Nanobody design against a Chromatiales DUF2249 domain-containing protein

Target, the DUF2249 domain-containing protein from Chromatiales: MEIRLDVRDLPPPEPMQQVLDRLPELAPGDLLRMLHRRDPYPLYPILKDMGFAHTVRHRLEVPFEILIWRADGPVPDAVRNEQPGAGS

Starting nanobody (both chains are numbered sequentially, not by an antibody scheme): QLQLVESGGGLVQPGGSLRLSCEASGFTFSSNYGGWYRQAPGKQRELVAYILRGGRTYYADSVKGRFTISRDNAKNTVYLQMNSLRPEDTAIYYCAKLEFEYTDGITRYWGKGTPVTVSS

Predicted starting complex, target first:
């Protein structure tokens, strides 16, 4: 299952809060795909503490796509099969 | 000034219960995230439970069904009810709070910790 979260038009602190609000919905193997105007690097230590993995992709006009999944589950196909920024 | 004060730790036998409290000043839990971490000797600090701004909860798998986090907004306090305690729950328990910056920053605040020992 994929959850898509577009926070590009939200004012701080809503992007961080909405991501954190959605994390309990992720089962092992599920993907959260976040679209963000900026690289939300302060989020990443908190994700790790909560047992989530992430990767960041840079895409034209997005510009940041952050993929988040449970570290104790299988890596989602989108993480393994999609290359960051290669097709855009 | 932001301040987190934990209480309720102590010595308890396996199968017993404890209730930890964390009172906050300088911010409110109802508009922010609050949670509990623990650190056993020789191990890294790990998340135990978190309560989100809308009241939704998150639990580490090792404590699900045994621990319950809750919040009392009138007392600006977050609780951790710990039931069916096991020796592996022995740790220093830290209250934690996230502060969100208007520049998309996040600051973590920690209490001083309250020791919990589960032993016969």
């Amino acid at each position: 299952m994929e959850i898509r979260l577009d926070v590009r038009d939200l004012p701080p602190p809503e992007p961080m809060q909405q991501v954190l609000d959605r994390l309990p919905e992720l089962a092992p193997g599920d993907l959260l795909r976040m679209l963000h105007r900026r690289d939300p690097y302060p989020l990443y230590p908190i994700l790790k503490d909560m047992g989530f993995a992430h990767t960041v992709r840079h895409r034209l006009e997005v510009p940041f796509e952050i993929l988040i999944w449970r570290a104790d589950g299988p890596v989602p196909d989108a993480v393994r099969n999609e290359q960051p920024g290669a097709g855009s | 000034q932001l301040q987190l004060v934990e209480s309720g730790g102590g010595l308890v036998q396996p199968g017993g219960s404890l209730r930890l409290s964390c009172e906050a000043s300088g911010f409110t839990f109802s508009s922010n995230y609050g949670g509990w971490y623990r650190q056993a000797p020789g191990k890294q600090r790990e998340l135990v439970a978190y309560i989100l701004r809308g009241g939704r909860t998150y639990y580490a798998d090792s404590v699900k069904g045994r621990f319950t986090i809750s919040r009392d907004n009138a007392k600006n306090t977050v609780y951790l009810q710990m039931n069916s305690l096991r020796p592996e729950d022995t740790a220093i328990y830290y209250c934690a709070k996230l502060e969100f910056e208007y520049t998309d920053g996040i600051t973590r605040y920690w209490g001083k910790g309250t020791p919990v020992t589960v032993s016969s």

All structures and binding effects described here are computed predictions, not measurements.

1. R56K on the target: a predicted wash. In the binder's CDR2, Arg56 lies against target Pro24 and Glu25, forms a salt bridge with Glu25 and hydrogen-bonds to the Asp21 backbone. Lysine keeps the salt bridge and the proline contact, so the hydrogen bond seems dispensable. The starting design remains the current lead.

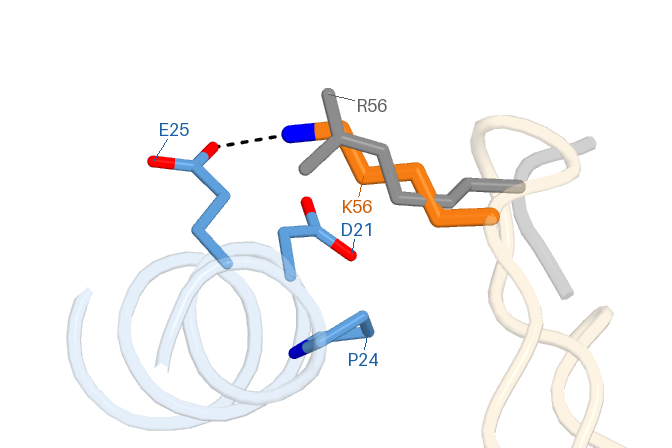
R56K beside target Asp21, Pro24 and Glu25, with the old side chain in gray, the new one in orange and target residues in blue. Each close-up shows one of several predicted models, with close polar atoms joined by dashes; the text goes by what most predictions agree on, which may be fewer bonds.

2. For S31N, predicted binding to the target is steady. Ser31 in CDR1 only grazes target Gln17, and asparagine finds no lasting contact, so little appears to be at stake here. The change is dropped.

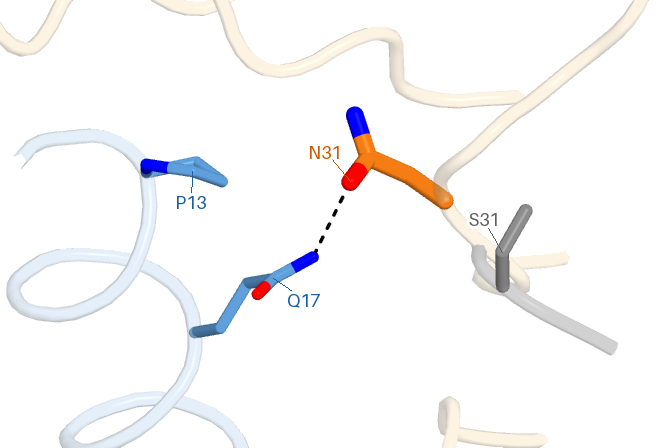
S31N near target Pro13 and Gln17.

3. Annotation for F100Q: predicted to be strongly affinity-reducing. Phe100 in CDR3 rests on target Pro13, Met16, Gln17 and Leu20. With glutamine, the binder cannot be placed reliably on the target. A polar amide is probably a poor cover for this largely nonpolar patch, and the current lead keeps Phe100.

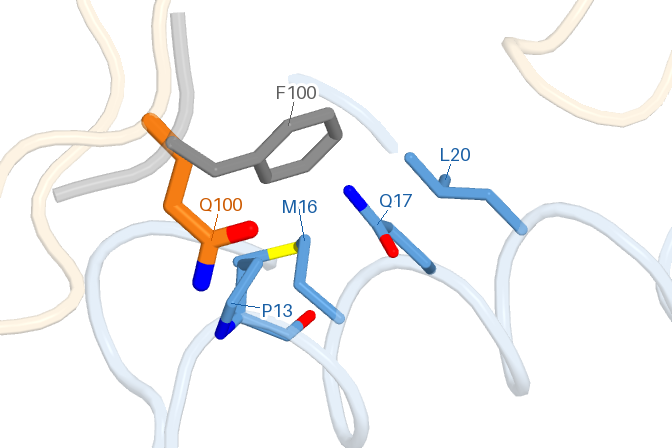
F100Q with target Pro13, Met16, Gln17 and Leu20.

4. R108L on the target: no predicted difference. Leucine gives up the CDR3 salt bridge to target Asp49, and binder Leu52 and Ile106 lose touch with target Asp21 and Ile46, respectively. Framework Tyr37 gains a hydrogen bond to Asp49, which may compensate. The change is not kept.

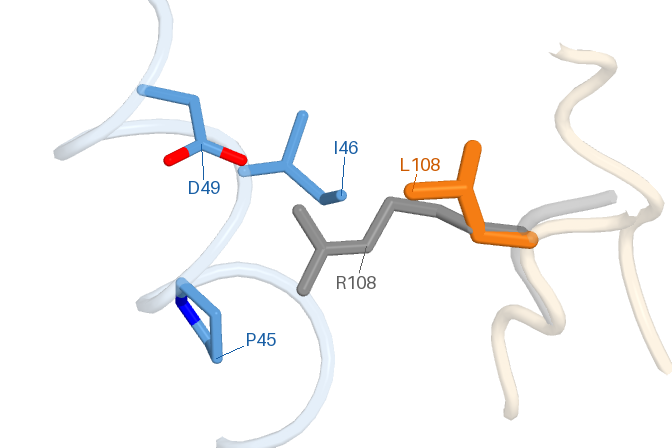
R108L near target Pro45, Ile46 and Asp49.

5. For Y58L/E101Y, predicted binding is much higher. Tyr58 in CDR2 only brushes target Met50, whereas leucine settles against both Pro24 and Met50, a natural match for an aliphatic side chain. In CDR3, Glu101 skims target Pro12, and tyrosine holds no stable contact. Binder Tyr33 adds packing with target Asp21 and binder Tyr37 a hydrogen bond to target Asp49, while binder Ile106 leaves target Leu43. This step does not separate the two changes, and both enter the current lead.

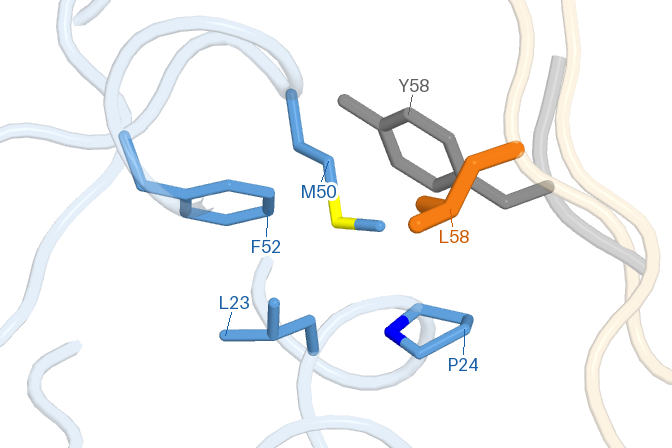
Y58L with target Leu23, Pro24, Met50 and Phe52.

6. Annotation for Y33I/F100W/I106Y: strongly affinity-reducing in the prediction. Tyr33 in CDR1 lies along target Gln17, Leu20 and Asp21, hydrogen-bonding to Asp21 and the Gln17 backbone, and isoleucine lacks its hydroxyl. Binder Phe100, on the target's Pro13 patch, and binder Ile106, on target Met16, Pro42 and Ile46, both grow larger. No reliable bound arrangement emerges, so lost hydrogen bonds and crowding are only possible causes. The set is discarded.

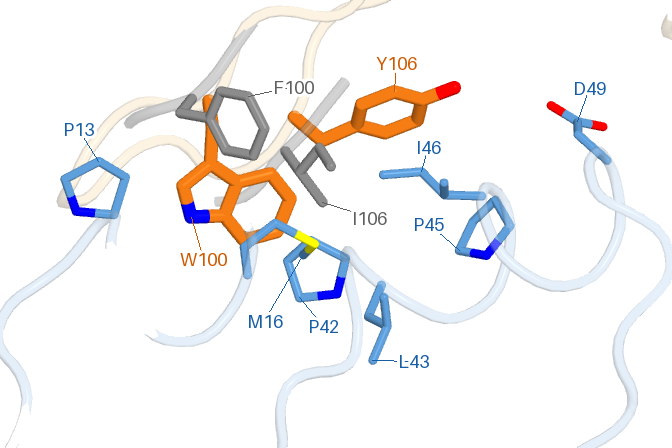
I106Y and F100W with target residues including Pro13, Met16, Pro42 and Ile46.

7. D104G on the target: a probable wash, as modelled. Asp104 in CDR3 contacts target Pro12 and pairs with target Arg38. Glycine only skims target Pro12, Met16 and Pro42, suggesting that the salt bridge brings little net benefit. The current lead is unchanged.

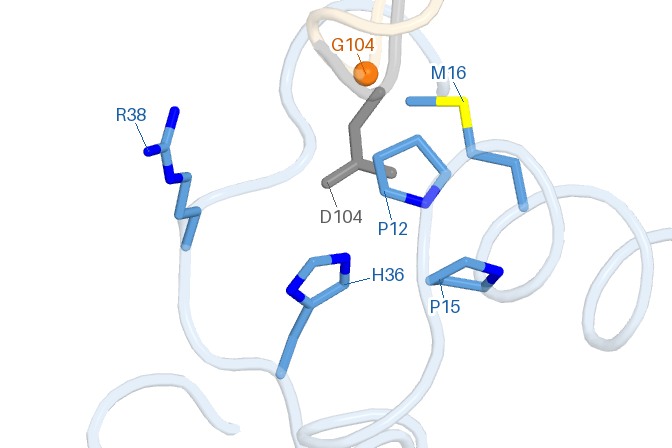
D104G near target Pro12, Met16 and Arg38.

8. For L52A, predicted binding is higher. Leu52 in CDR2 leans on target Pro24, which alanine hardly reaches. Binder Tyr50 now meets that proline and hydrogen-bonds to the backbone of target Leu20, while binder Leu98 also reaches Leu20. The smaller residue plausibly lets its neighbours seat better, outweighing some contacts lost at target Asp49 and Met50. Ala52 is carried forward.

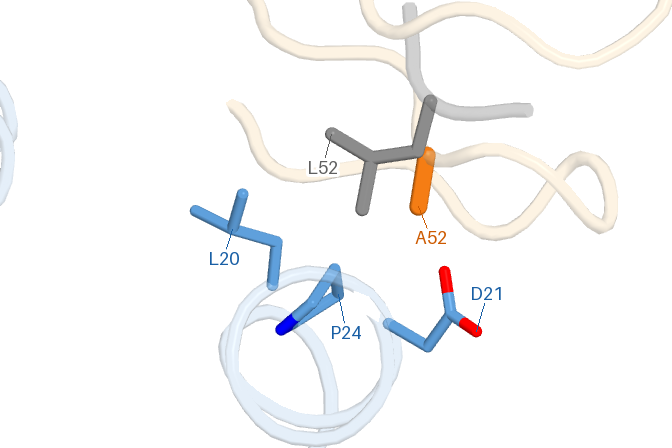
L52A with target Leu20, Asp21 and Pro24.

9. Annotation for S30T/T103S/D104G: predicted to be affinity-enhancing. Binder position 30 stays out of contact. In CDR3, Ser103 lightly touches target Pro12 and Arg38 where threonine has no lasting contact, and Gly104 again forfeits the Arg38 salt bridge. These contacts do not explain the gain. All three changes join the current lead.

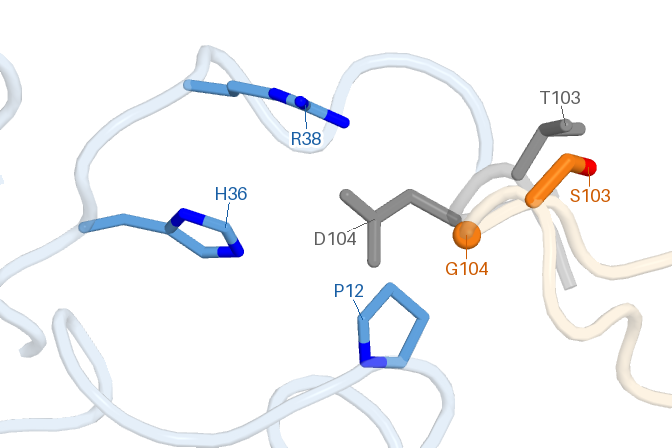
D104G and T103S near target Pro12, His36 and Arg38.

10. A52F/I106F on the target: predicted impairment. Unlike alanine, Phe52 presses on target Leu20, Pro24 and Met50, and Phe106 adds target Leu43 to the isoleucine's contacts. However, binder Tyr50 loses its gains from step 8, and binder Arg53 loses a backbone hydrogen bond with target Asp21. The added bulk may displace better interactions. Neither change is kept.

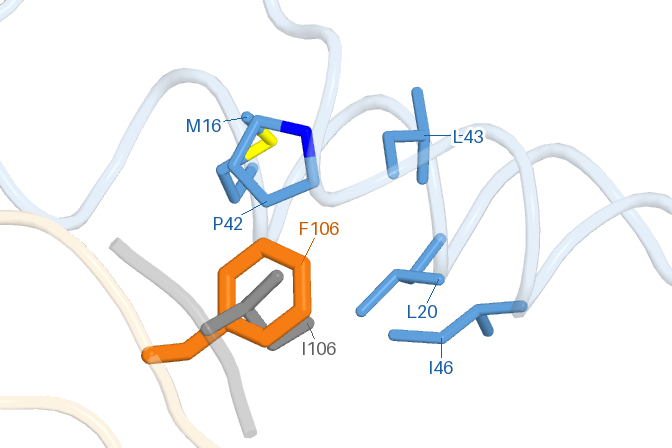
I106F with target Met16, Leu20, Pro42, Leu43 and Ile46.

11. For R53G/F100Y/R108Q, predicted binding is lower. Glycine removes the salt bridges from CDR2 Arg53 to target Glu14 and Asp21, along with its hydrogen bond to Gln17. Tyr100 hydrogen-bonds to target Gln17 but leaves Leu20, and Gln108 keeps target Ile46 but loses Asp49. Weaker charge pairing with this acidic surface is a plausible cause, though no change is isolated. The current lead stands.

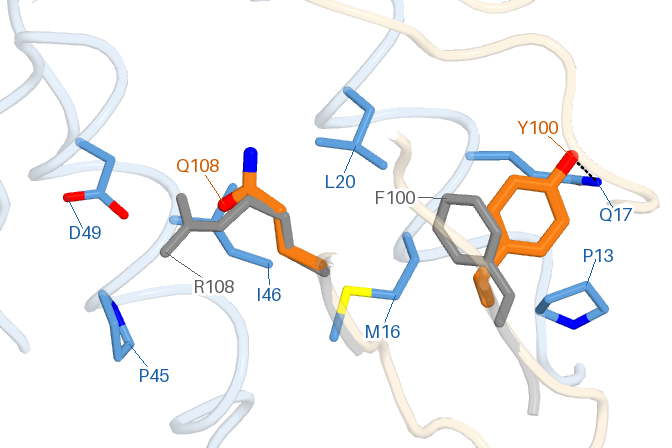
F100Y and R108Q with target residues including Gln17, Leu20, Ile46 and Asp49.

12. Annotation for Y33L/F100E: expected to be strongly affinity-reducing. Leu33 retains target Leu20 and a backbone hydrogen bond with Gln17, but loses the tyrosine's bond to Asp21. Glu100 shifts from target Gln17 and Leu20 toward Pro12 and Met16, hydrogen-bonding to the Met16 backbone. That bond may not repay the cost of putting a charge on a nonpolar surface. Both changes are dropped.

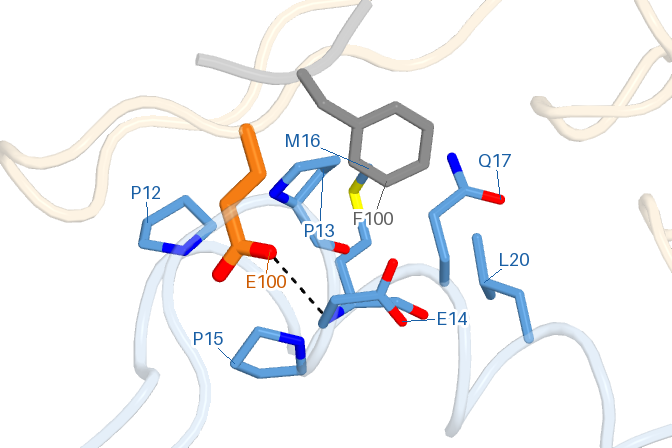
F100E with target residues including Pro12, Pro13, Met16 and Leu20.

13. A52S/F100W/Y102L on the target: computed impairment. Ser52, like alanine, makes only glancing contact. Trp100 adds target Met16, but Leu102 gives up the packing of CDR3 Tyr102 against target Pro13. Binder Arg53 also loses its salt bridge to target Glu14 and its backbone hydrogen bond with Asp21. Any of the three changes could be responsible, and none is retained.

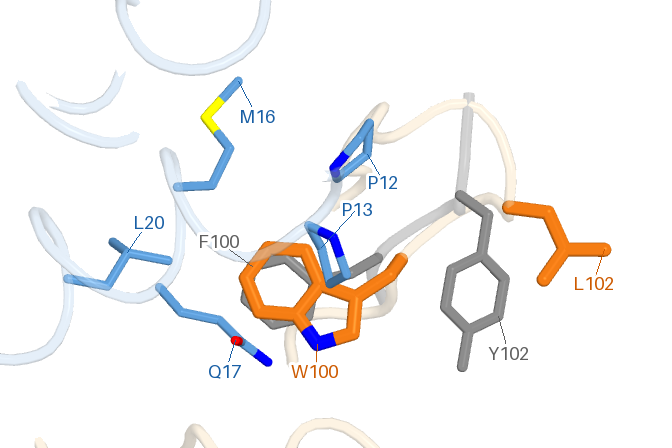
F100W and Y102L with target Pro12, Pro13, Met16, Gln17 and Leu20.

14. For G34S/G55D/F100L, predicted binding is higher. Leu100 covers target Met16 as well as the phenylalanine's Pro13, Gln17 and Leu20, so this patch apparently needs no aromatic ring. Binder positions 34 and 55 have no lasting target contact before or after. Binder Arg56 gains a salt bridge to target Asp21, while binder Arg53 loses several polar contacts, including those to target Glu14 and Gln17. The credit cannot be divided, and all three changes enter the current lead.

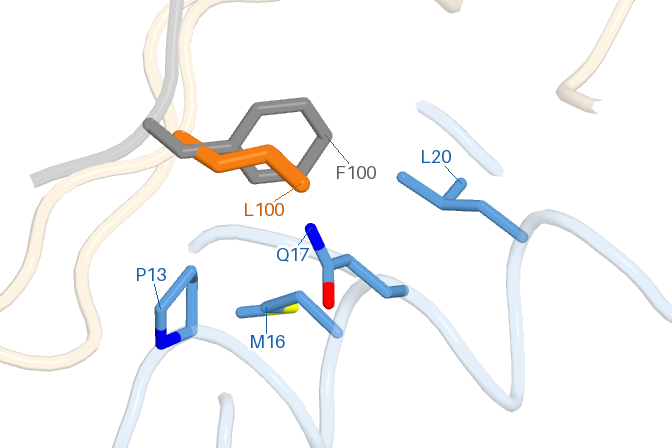
F100L with target Pro13, Met16, Gln17 and Leu20.

15. Annotation for Y101F: predicted to be affinity-neutral. Either ring only grazes target Pro12 and Pro13, so the hydroxyl seems to have little role at the interface. The current lead keeps Tyr101.

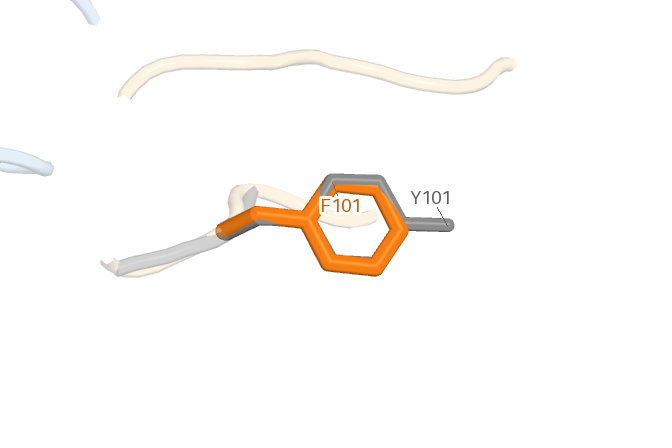
Y101F, with no target residue near enough to be drawn.

16. R56L/L98M/I106W on the target: a large predicted impairment. Leu56 keeps target Pro24 but cannot pair with Asp21, and Met98 in CDR3 keeps target Ile46 but loses Leu20. Trp106 reaches the same target residues as isoleucine with far more bulk. Lost contacts and crowding may both contribute, and the set is discarded.

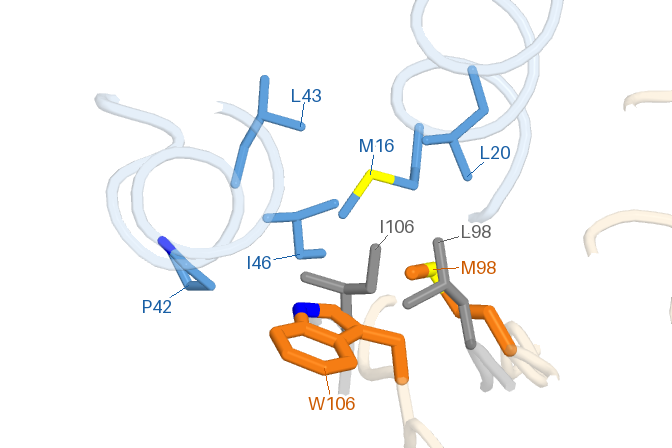
I106W and L98M with target Met16, Leu20, Pro42, Leu43 and Ile46.

17. For Y101E/S103N/I106L, predicted binding is steady. Binder positions 101 and 103 remain at the fringe near target Pro12. Leu106 holds target Met16 and Ile46 but lets go of Pro42, and binder Arg108 loses its packing against target Asp49. An aliphatic residue of the same size appears tolerable at 106. The changes are not adopted.

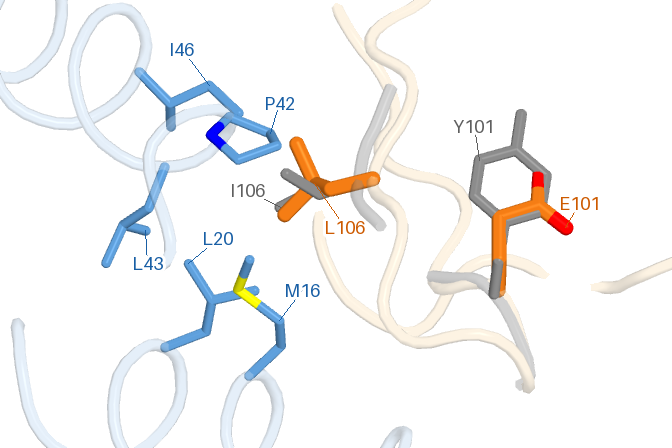
I106L and Y101E with target Met16, Leu20, Pro42, Leu43 and Ile46.

The best design overall comes from step 14, carries S30T/G34S/L52A/G55D/Y58L/F100L/E101Y/T103S/D104G and is predicted to bind far better than the start, with a confidently modelled interface.

Final sequence: QLQLVESGGGLVQPGGSLRLSCEASGFTFTSNYSGWYRQAPGKQRELVAYIARGDRTLYADSVKGRFTISRDNAKNTVYLQMNSLRPEDTAIYYCAKLELYYSGGITRYWGKGTPVTVSS

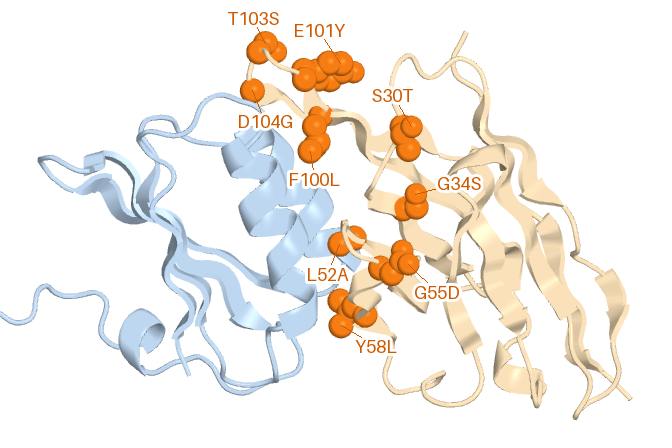
The final complex, with the target in pale blue, the binder in pale orange and side chains that differ from the start as orange spheres.

The predictions favor medium-sized aliphatic side chains over this target's nonpolar surface. Binder Leu98, Leu100 and Ile106 cover target Pro13, Met16, Leu20, Pro42 and Ile46, while binder Leu58 meets target Pro24 and Phe52. Alanine is favored at binder position 52, apparently leaving room for its neighbour Tyr50. Binder Tyr33 and Tyr50 supply hydrogen bonds along the target helix from Gln17 to Asp21. Binder Arg53, Arg56 and Arg108 complement target Asp21 and Asp49, although R56K and R108L are each tolerated in the starting design.

The predictions most clearly disfavor glutamine at binder position 100. On the weaker evidence of combined changes, they also argue against glutamate, tyrosine or tryptophan there, aromatic residues at binder positions 52 and 106, and the loss of binder Tyr33 or Arg53.